# Antibody Fv changes against a STAS-like domain-containing protein

The target is a STAS-like domain-containing protein from Weeksellaceae.

Target sequence: MIYNLMATLYIKDFSTTPGVRSRDEGPYSGEEFRNTILEPAIRESLKSGEKIKVVLDGTLGYATSFLEEVFGGIVRSFGYDNIKRLIEVVSIQRPYYIDDVNEYMNDAKNMGRAVR

Starting Fv, numbered sequentially along each chain: VH: EVQLQESGPSLVKPSQTLSLTCSVTGDSITSVIWSWIRKFPGNKLEYMGYIGKDGDTSYHPSLKSRISITRDTSKNQYYLQLNSVTTEDTATYYCASFVGDVWGAGTTVTVSS VL: DIVLTQSPATLSVTPGDSVSLSCRASQSVGKNLHWYQQKSHESPRLLIKYTSELESGIPSRFSGSGSGTDFTLSINSVETEDFGMYFCQQIFGLPSTFGGGTKLEIK

The predicted pose of the binder on its target:
Amino acid sequence: MIYNLMATLYIKDFSTTPGVRSRDEGPYSGEEFRNTILEPAIRESLKSGEKIKVVLDGTLGYATSFLEEVFGGIVRSFGYDNIKRLIEVVSIQRPYYIDDVNEYMNDAKNMGRAVR
Amino acid sequence: EVQLQESGPSLVKPSQTLSLTCSVTGDSITSVIWSWIRKFPGNKLEYMGYIGKDGDTSYHPSLKSRISITRDTSKNQYYLQLNSVTTEDTATYYCASFVGDVWGAGTTVTVSS
Amino acid sequence: DIVLTQSPATLSVTPGDSVSLSCRASQSVGKNLHWYQQKSHESPRLLIKYTSELESGIPSRFSGSGSGTDFTLSINSVETEDFGMYFCQQIFGLPSTFGGGTKLEIK
């Protein structure tokens, strides 16, 4: 078994057609991916120090609200400093998603929102 | 079962360098983020910094000019070096995992002339 | 730095009492708040991780709750071995920080 399963996460393995922000709005939501897949991996990464590569390629694209829920959400949940050191985002097919994700992470850092 | 043991001098003179060793048994040093934490007289805990899987480090901003955390993977040990100590560095020093589930017994270091 | 304020500084109780210890953060830390026990001449012992998750081997009379900035450690029916210091820690921001502690002592 290759340990890299915890080191590389492909969103296409969750869904090739990811949904929108909330579980209430439909299937394969950003909330679902964040809570059930990404955040458990981050908790393990906080223990081991193994970085997580999150790959965006191989889907039909992303709603803005999906990407903000996922990447803004983990910054609100774990803090920008932890996420910056542990998470690498890869989008070769659509490089502009990297700019979007960085914007969502920076916005979440600056808002300082309370955890719901 | 993972165990941590601190070793090093119990007395260091002001302006000298404090050097401590943490010996890790029961797990590979590269499979966990390892930390140094100290407890001052008066029960104040300070997180000093950590060393991660790839040897990357993070230090408390107030210490960053004089702290170094390093490791030797062949010995399964990691180290604290604190330069230019003063009496305010008198504390019990602990090695621990970053998430806090494993701690060493601690070693008391007094900085005194 | 994120400041954690623990209250009260000291709790004097009789074995069998139930108690709650408070930890308040200067900004939200999500659920990234741990609780430790430290008895005299011992190293800290992790009790509760991530606000409410009981560490393996810790008695079920310990529980944690809260989120964001306001956190509570509860001990249901204090036993004599529970007396000592209790610290909270956040691992949300860098540097990680600890609260000033609550001393739980026999009345």
């Amino acid at each position: 078994m290759i340990y890299n399963l915890m080191a590389t996460l492909y969103i296409k393995d969750f869904s090739t057609t990811p949904g929108v922000r909330s579980r209430d709005e439909g299937p394969y939501s950003g909330e679902e991916f964040r809570n059930t897949i990404l955040e458990p991996a981050i908790r393990e990464s906080l223990k081991s120090g193994e970085k997580i590569k999150v790959v965006l390629d191989g889907t039909l694209g992303y709603a803005t609200s999906f990407l903000e829920e996922v990447f803004g959400g983990i910054v609100r949940s774990f803090g920008y400093d932890n996420i910056k050191r542990l998470i690498e985002v890869v989008s070769i097919q659509r490089p502009y998603y990297i700019d979007d994700v960085n914007e969502y992470m920076n916005d979440a850092k600056n808002m300082g929102r309370a955890v719901r | 079962e993972v165990q941590l043991q601190e070793s090093g001098p119990s007395l260091v003179k002001p302006s000298q360098t404090l050097s401590l060793t943490c010996s890790v048994t029961g797990d590979s040093i590269t499979s966990v983020i390892w930390s140094w934490i100290r407890k001052f007289p008066g029960n104040k805990l300070e997180y000093m910094g950590y060393i991660g899987k790839d040897g990357d480090t993070s230090y408390h901003p107030s210490l960053k000019s004089r702290i170094s955390i390093t490791r030797d993977t062949s010995k399964n040990q990691y180290y604290l070096q604190l330069n230019s100590v003063t009496t305010e560095d008198t504390a019990t020093y602990y090695c621990a995992s970053f998430v806090g589930d494993v701690w060493g017994a601690g070693t008391t270091v007094t900085v005194s002339s | 730095d994120i400041v954690l304020t623990q209250s009260p500084a000291t709790l004097s109780v009789t074995p069998g009492d139930s108690v709650s210890l408070s930890c308040r953060a200067s900004q939200s830390v999500g659920k990234n708040l741990h609780w430790y026990q430290q008895k005299s001449h011992e190293s800290p012992r992790l009790l509760i991780k991530y606000t409410s998750e009981l560490e393996s081997g810790i008695p079920s009379r310990f529980s944690g709750s809260g989120s964001g900035t306001d956190f509570t450690l509860s001990i249901n029916s204090v036993e004599t071995e529970d007396f000592g210091m209790y610290f909270c820690q956040q691992i949300f921001g860098l540097p990680s920080t600890f609260g000033g502690g609550t001393k739980l002592e026999i009345k």

All structures and binding outcomes here are computed, and none has been tested experimentally.

## Light Thr51Ala

Is light Thr51Ala worth synthesizing for tighter binding?

Probably not; predicted binding looks unchanged. Neither threonine nor alanine keeps a contact with the target from this CDR-L2 position, which may be why the hydroxyl is dispensable. The starting design remains the current lead.

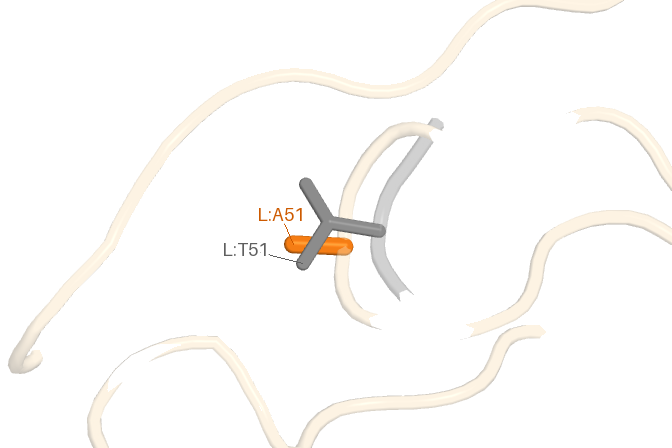
Light Thr51Ala has its old side chain in gray and its new one in orange, with no target residue (blue in close-ups) near enough to draw. Dashes in these pictures mark polar contacts in a single prediction; only those that persist from model to model count as bonds in the text.

## Light Ser28Asp + Gly30His + Ile91Val

How is light Ser28Asp + Gly30His + Ile91Val expected to compare with the current lead?

Binding is predicted to be greatly impaired. Light Ser28 and Gly30 in CDR-L1 have no steady contacts, while the backbone of light Ile91 in CDR-L3 hydrogen-bonds to target Asn82. The candidate cannot be placed reliably on the target, and no single change can be blamed.

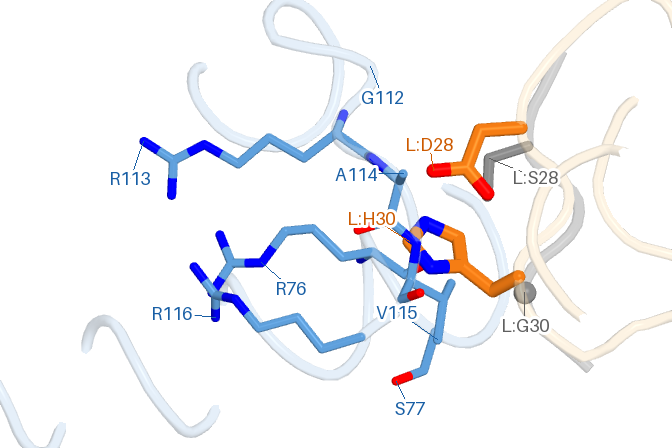
Light Ser28Asp and Gly30His are overlaid on the earlier pose near target Arg76, Ser77 and Arg113.

## Heavy Ile33Leu

Thinking about heavy Ile33Leu: is it worth it?

Probably not; binding is predicted to fall. In CDR-H1, either residue makes a backbone hydrogen bond with target Lys47 and rests against target Gly49. The contacts do not explain the loss, though isoleucine's branch near the backbone may suit the local shape better.

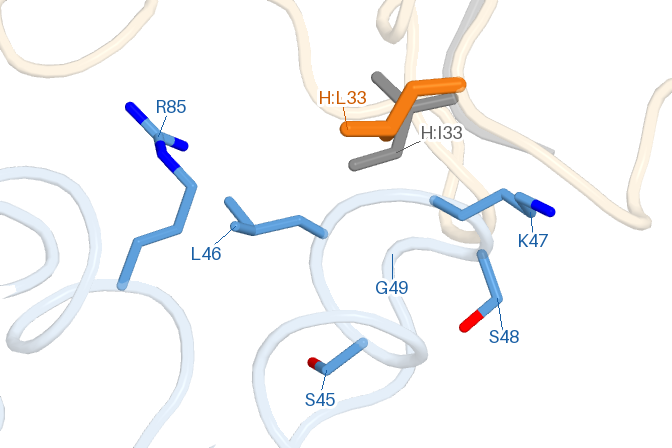
Heavy Ile33Leu is shown with target Leu46, Lys47, Gly49 and Arg85.

## Heavy Val32Arg

Would heavy Val32Arg be worth making to tighten binding?

Yes, binding is predicted to improve, and this becomes the current lead. In CDR-H1, valine only grazes target Lys47 and Ser48. Arginine brings a positive charge near that lysine, which would ordinarily repel it, so the contacts offer no clear explanation. Its longer side chain may cover more of the surface.

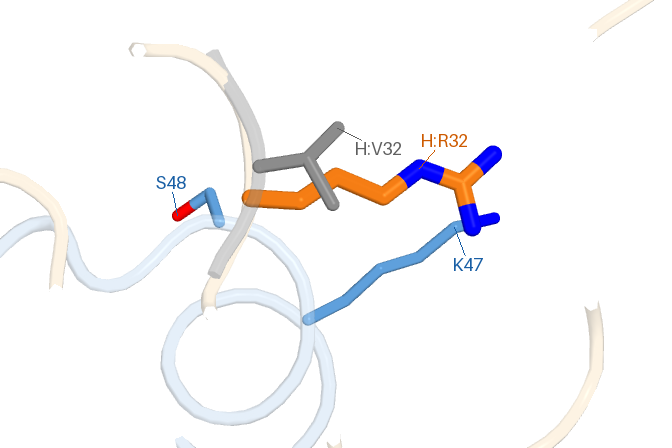
Heavy Val32Arg appears beside target Lys47 and Ser48.

## Light Glu53His

What is the expected outcome of light Glu53His?

Predicted binding is far weaker. Light Glu53 in CDR-L2 lies against target Arg43 and forms a salt bridge with it. Histidine is shorter and mostly uncharged, so losing that pairing is a plausible cause, although the candidate's own placement is uncertain.

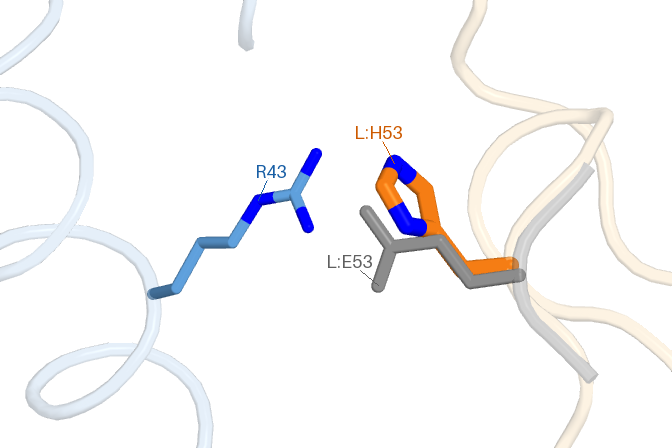
Light Glu53His is superimposed on the earlier pose beside target Arg43.

## Heavy Asp101Glu + light Gln27Tyr + light Phe92Ile

What about heavy Asp101Glu + light Gln27Tyr + light Phe92Ile?

A steep fall in binding is predicted, with no dependable bound arrangement. In the current lead, heavy Asp101 in CDR-H3 just brushes target Lys47, and light Gln27 in CDR-L1 has no lasting contact. Light Phe92 in CDR-L3 covers target Ser77, Phe78 and Gly79. Losing its flat ring is a reasonable suspect, but that change is not isolated.

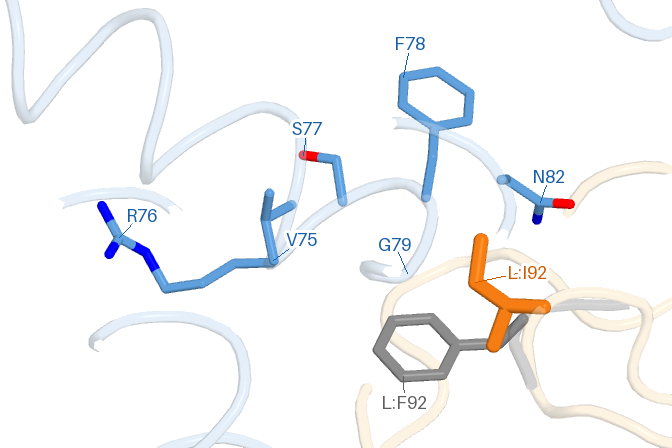
Light Phe92Ile is laid onto the earlier pose near target Ser77, Phe78 and Gly79.

## Heavy Arg32Asn + light Glu53Gln + light Gly93Leu

Does heavy Arg32Asn + light Glu53Gln + light Gly93Leu merit synthesis?

No, it is predicted to bind much worse, and its position on the target is unresolved. It gives up the favored heavy Arg32, neutralizes the partner of target Arg43, and adds bulk at a CDR-L3 glycine with no steady contact. Any of these could contribute.

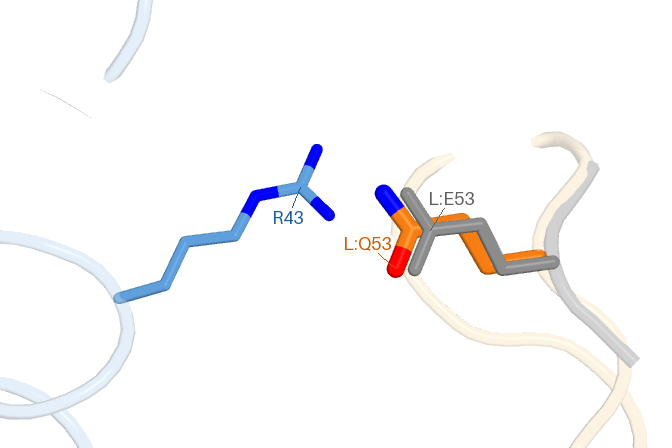
Light Glu53Gln is overlaid on the earlier pose next to target Arg43.

## Heavy Lys53Phe + light Phe92Pro + light Leu94Asp

How should heavy Lys53Phe + light Phe92Pro + light Leu94Asp fare against the current lead?

Binding is expected to be severely impaired. Beforehand, heavy Lys53 in CDR-H2 lies along target Gly49 and Glu50, light Phe92 covers target Ser77 through Gly79, and light Leu94 in CDR-L3 meets target Asp81. Proline removes an aromatic surface and constrains the backbone, but with combined changes and no trustworthy pose, the cause stays open.

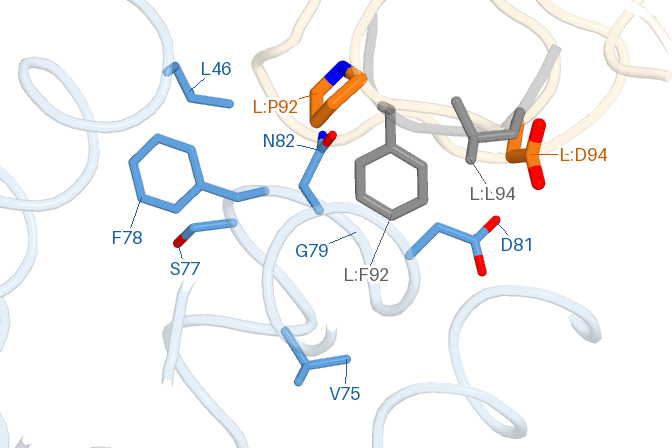
Light Phe92Pro and Leu94Asp are placed on the earlier pose near target Phe78, Gly79, Asp81 and Asn82.

## Heavy Arg32Ser

Is heavy Arg32Ser worth a try?

Probably not; binding is predicted to drop. Serine removes the like charge near target Lys47 and makes a backbone hydrogen bond with target Ser48, while the light Phe92 backbone gains one to target Asn82. These apparent benefits do not account for the result. Since valine and serine both trail arginine, length may matter here.

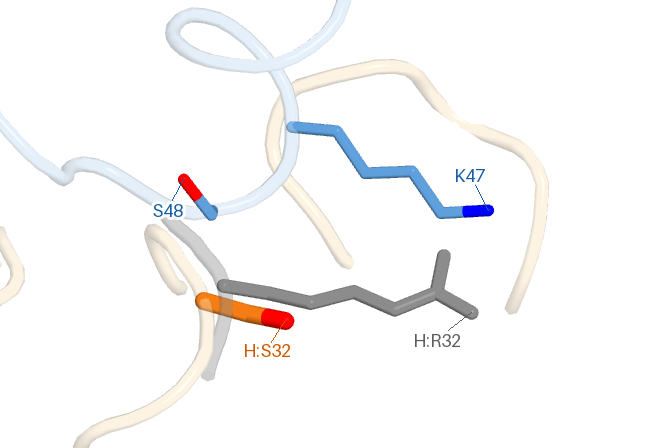
Heavy Arg32Ser is drawn with target Lys47 and Ser48.

## Heavy Lys53Asn

If the goal is tighter binding, is heavy Lys53Asn worth synthesizing?

Probably not; computed binding is about the same, so the current lead stays. Lysine's contact with target Gly49 and Glu50 shifts to Ser48 and Gly49, and asparagine hydrogen-bonds to the target Ser48 backbone. The light Leu94 backbone also gains a bond to target Asp81. Gains and losses seem to balance.

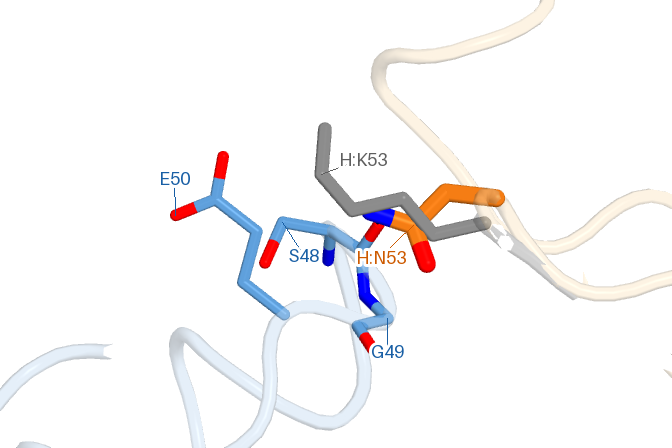
Heavy Lys53Asn is shown beside target Ser48, Gly49 and Glu50.

## Light Asn32Asp

What binding outcome is expected for light Asn32Asp?

A large loss is predicted, and the candidate has no well-defined placement. Light Asn32 in CDR-L1 only skims target Ser77 and Phe78. Aspartate has nearly the same shape, which suggests that a negative charge is poorly tolerated beside this uncharged patch.

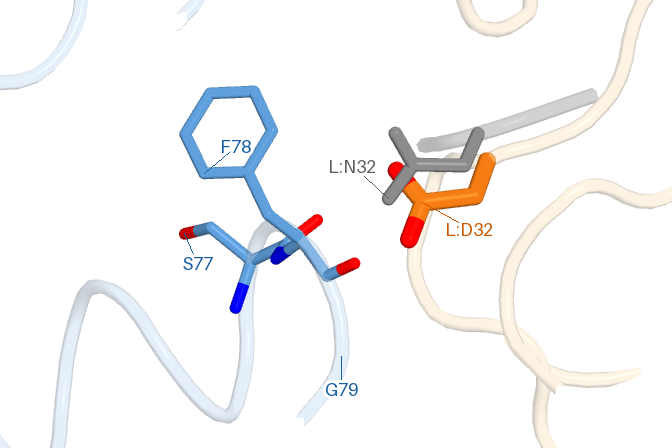
Light Asn32Asp is superimposed on the earlier pose near target Ser77, Phe78 and Gly79.

## Heavy Gly52Asp + heavy Lys53Asn + light Leu94Asp

Thinking about heavy Gly52Asp + heavy Lys53Asn + light Leu94Asp: worth it?

Probably, yes. A gain is predicted, and all three changes enter the current lead. Where glycine had no steady contact, heavy Asp52 in CDR-H2 forms a salt bridge with target Lys51 and leans on target Arg85. Heavy Asp54 also pairs with that lysine, and heavy Asn53 keeps the contact with target Gly49 but not Glu50.

Light Asp94 stays against target Asp81, adding a backbone hydrogen bond despite their like charges, while heavy Ile33 loses its bond to target Lys47. An acid near basic target residues may explain the gain, but only heavy Lys53Asn has been tried alone, with little effect.

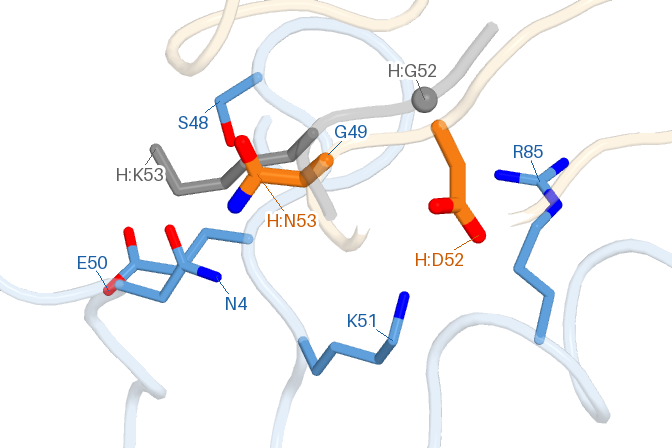
Heavy Gly52Asp and Lys53Asn appear with target Gly49, Glu50, Lys51 and Arg85.

## Heavy Phe98Met

Is heavy Phe98Met worth making for affinity?

No, it is predicted to bind far worse. Heavy Phe98 in CDR-H3 lightly touches target Leu46, Asn82 and Arg85. Methionine settles against that arginine, but light Tyr50 loses contact with target Leu46. The rigid ring may support neighboring binder residues in a way that flexible methionine cannot.

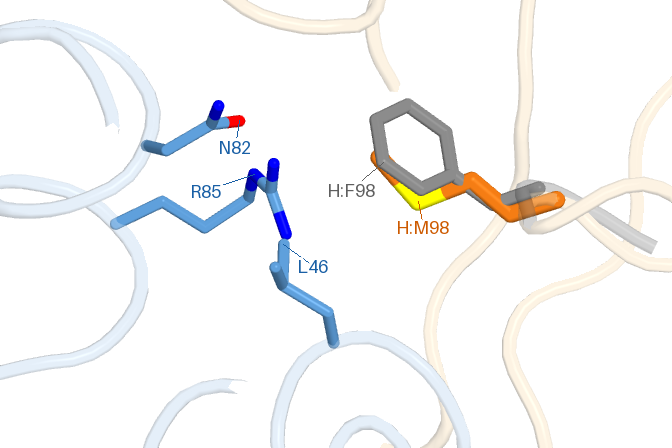
Heavy Phe98Met is drawn with target Leu46, Asn82 and Arg85.

## Light Tyr50Ser

How is light Tyr50Ser expected to affect binding?

Binding is predicted to be greatly impaired. This CDR-L2 tyrosine lies against target Arg43 and Leu46, whereas serine keeps no contact. The salt bridge from light Glu53 to target Arg43 also disappears, suggesting that the ring both supplies packing and holds the arginine in place.

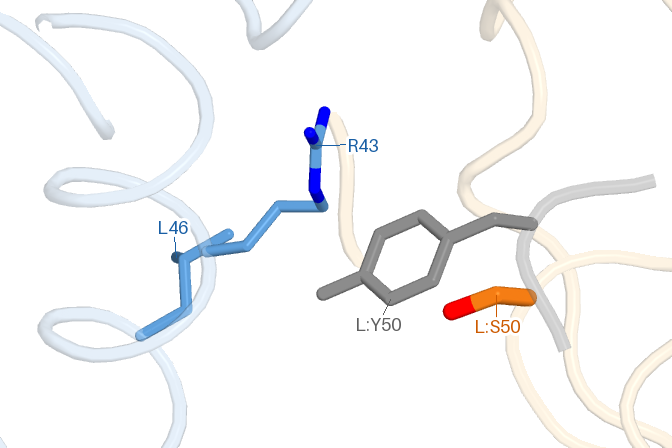
Light Tyr50Ser is shown next to target Arg43 and Leu46.

## Heavy Arg32Asp + heavy Asn53Tyr + light Tyr50Ile

Would heavy Arg32Asp + heavy Asn53Tyr + light Tyr50Ile pay off?

Probably not; predicted binding falls sharply, and no reliable complex emerges. In the current lead, heavy Arg32 sits near target Lys47 and shares a backbone hydrogen bond with target Ser48, heavy Asn53 meets target Gly49, and light Tyr50 covers target Arg43 and Leu46. The effects of reversing a charge, adding bulk and removing a ring cannot be separated.

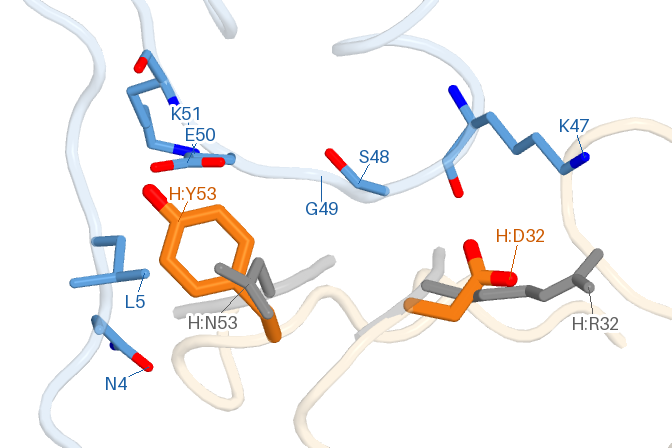
Heavy Arg32Asp and Asn53Tyr are overlaid on the earlier pose near target Lys47 through Lys51.

## Light Asn32Val

Is light Asn32Val worth synthesizing for tighter binding?

Yes, likely: predicted binding improves, and this becomes the current lead. Asparagine's hydrogen bond to the target Ser77 backbone gives way to valine packing against target Phe78. Together with the aspartate result, this suggests that the site prefers a nonpolar side chain.

Shifts elsewhere may contribute. Heavy Arg32 now rests on target Lys47, heavy Ile33 regains its backbone bond to that residue, and heavy Asn53 reaches target Ser48. Heavy Asp52 loses its salt bridge with target Lys51, so that pairing appears dispensable.

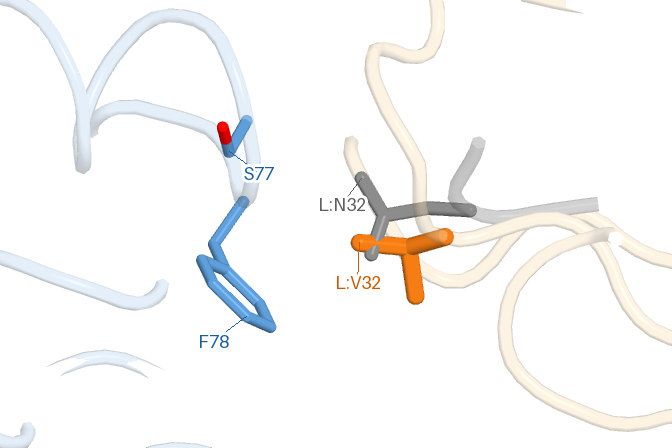
Light Asn32Val appears beside target Ser77 and Phe78.

## Light Lys31Leu

Where is light Lys31Leu expected to stand relative to the current lead?

Predicted binding is comparable, and the change is not kept. This CDR-L1 lysine forms a salt bridge with target Glu39 but also sits near positively charged target Arg34. Leucine drops both interactions, keeps the packing and backbone hydrogen bond with target Ser77, and adds contact with target Phe78. The trades plausibly cancel.

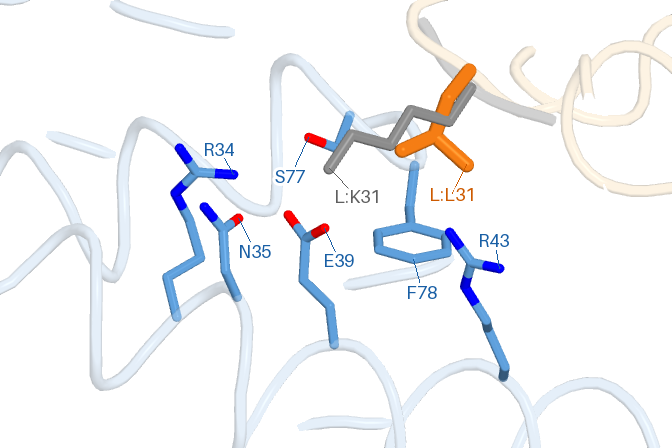
Light Lys31Leu is drawn with target Arg34, Glu39, Ser77 and Phe78.

## Heavy Asn53Phe

Is heavy Asn53Phe worth considering?

Probably not; binding is predicted to fall. Asparagine sits against target Ser48 and Gly49, while phenylalanine spreads over target Asn4, Gly49, Glu50 and Lys51. However, target Lys47 loses its packing with heavy Arg32 and its backbone bond with heavy Ile33. The ring may win its contacts by displacing CDR-H1.

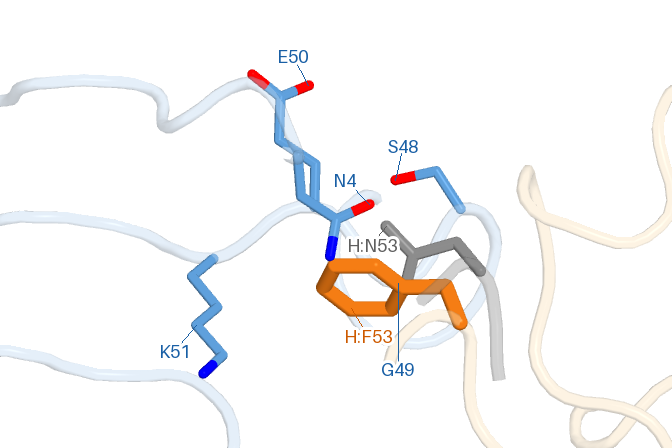
Heavy Asn53Phe is shown with target Asn4 and Ser48 through Lys51.

## The resulting design

The best design carries heavy Val32Arg + Gly52Asp + Lys53Asn and light Asn32Val + Leu94Asp. It is predicted to bind far better than the start, with a confidently modeled interface.

Final sequence: VH: EVQLQESGPSLVKPSQTLSLTCSVTGDSITSRIWSWIRKFPGNKLEYMGYIDNDGDTSYHPSLKSRISITRDTSKNQYYLQLNSVTTEDTATYYCASFVGDVWGAGTTVTVSS VL: DIVLTQSPATLSVTPGDSVSLSCRASQSVGKVLHWYQQKSHESPRLLIKYTSELESGIPSRFSGSGSGTDFTLSINSVETEDFGMYFCQQIFGDPSTFGGGTKLEIK

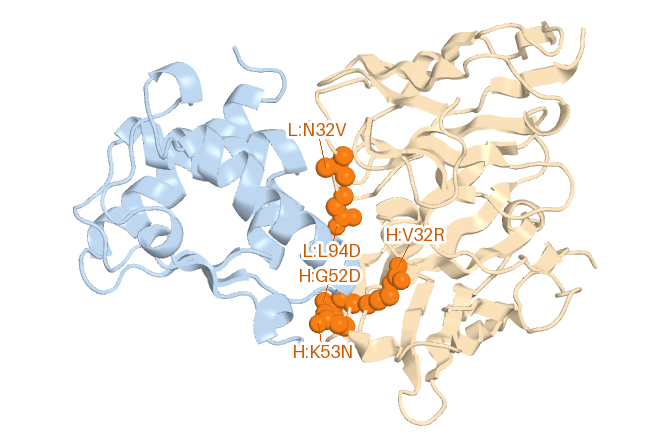
The final complex shows the target in pale blue, the binder in pale orange and the changed side chains as orange spheres.

What does this target want from a binder?

On the light chain, the predictions favor aromatic Tyr50 and acidic Glu53 around target Arg43. Target Phe78 suits nonpolar partners, with light Val32 beside the rings of light Tyr50 and Phe92. The backbones of light Lys31 and Ile91 supply hydrogen bonds to target Ser77 and Asn82, respectively.

On the heavy chain, they favor long Arg32, branched Ile33 and polar Asn53 along target Lys47 through Gly49, with aromatic Phe98 as a likely support. Heavy Val99 lies against target Leu46 and Lys47, and heavy Tyr50 hydrogen-bonds to target Arg85, though neither is varied. Heavy Asp52 and light Asp94 are supported only as part of a combination.

The predictions argue against removing the charge of light Glu53, losing the rings of light Tyr50 or heavy Phe98, placing an acid at light position 32, or putting a bulky ring at heavy position 53.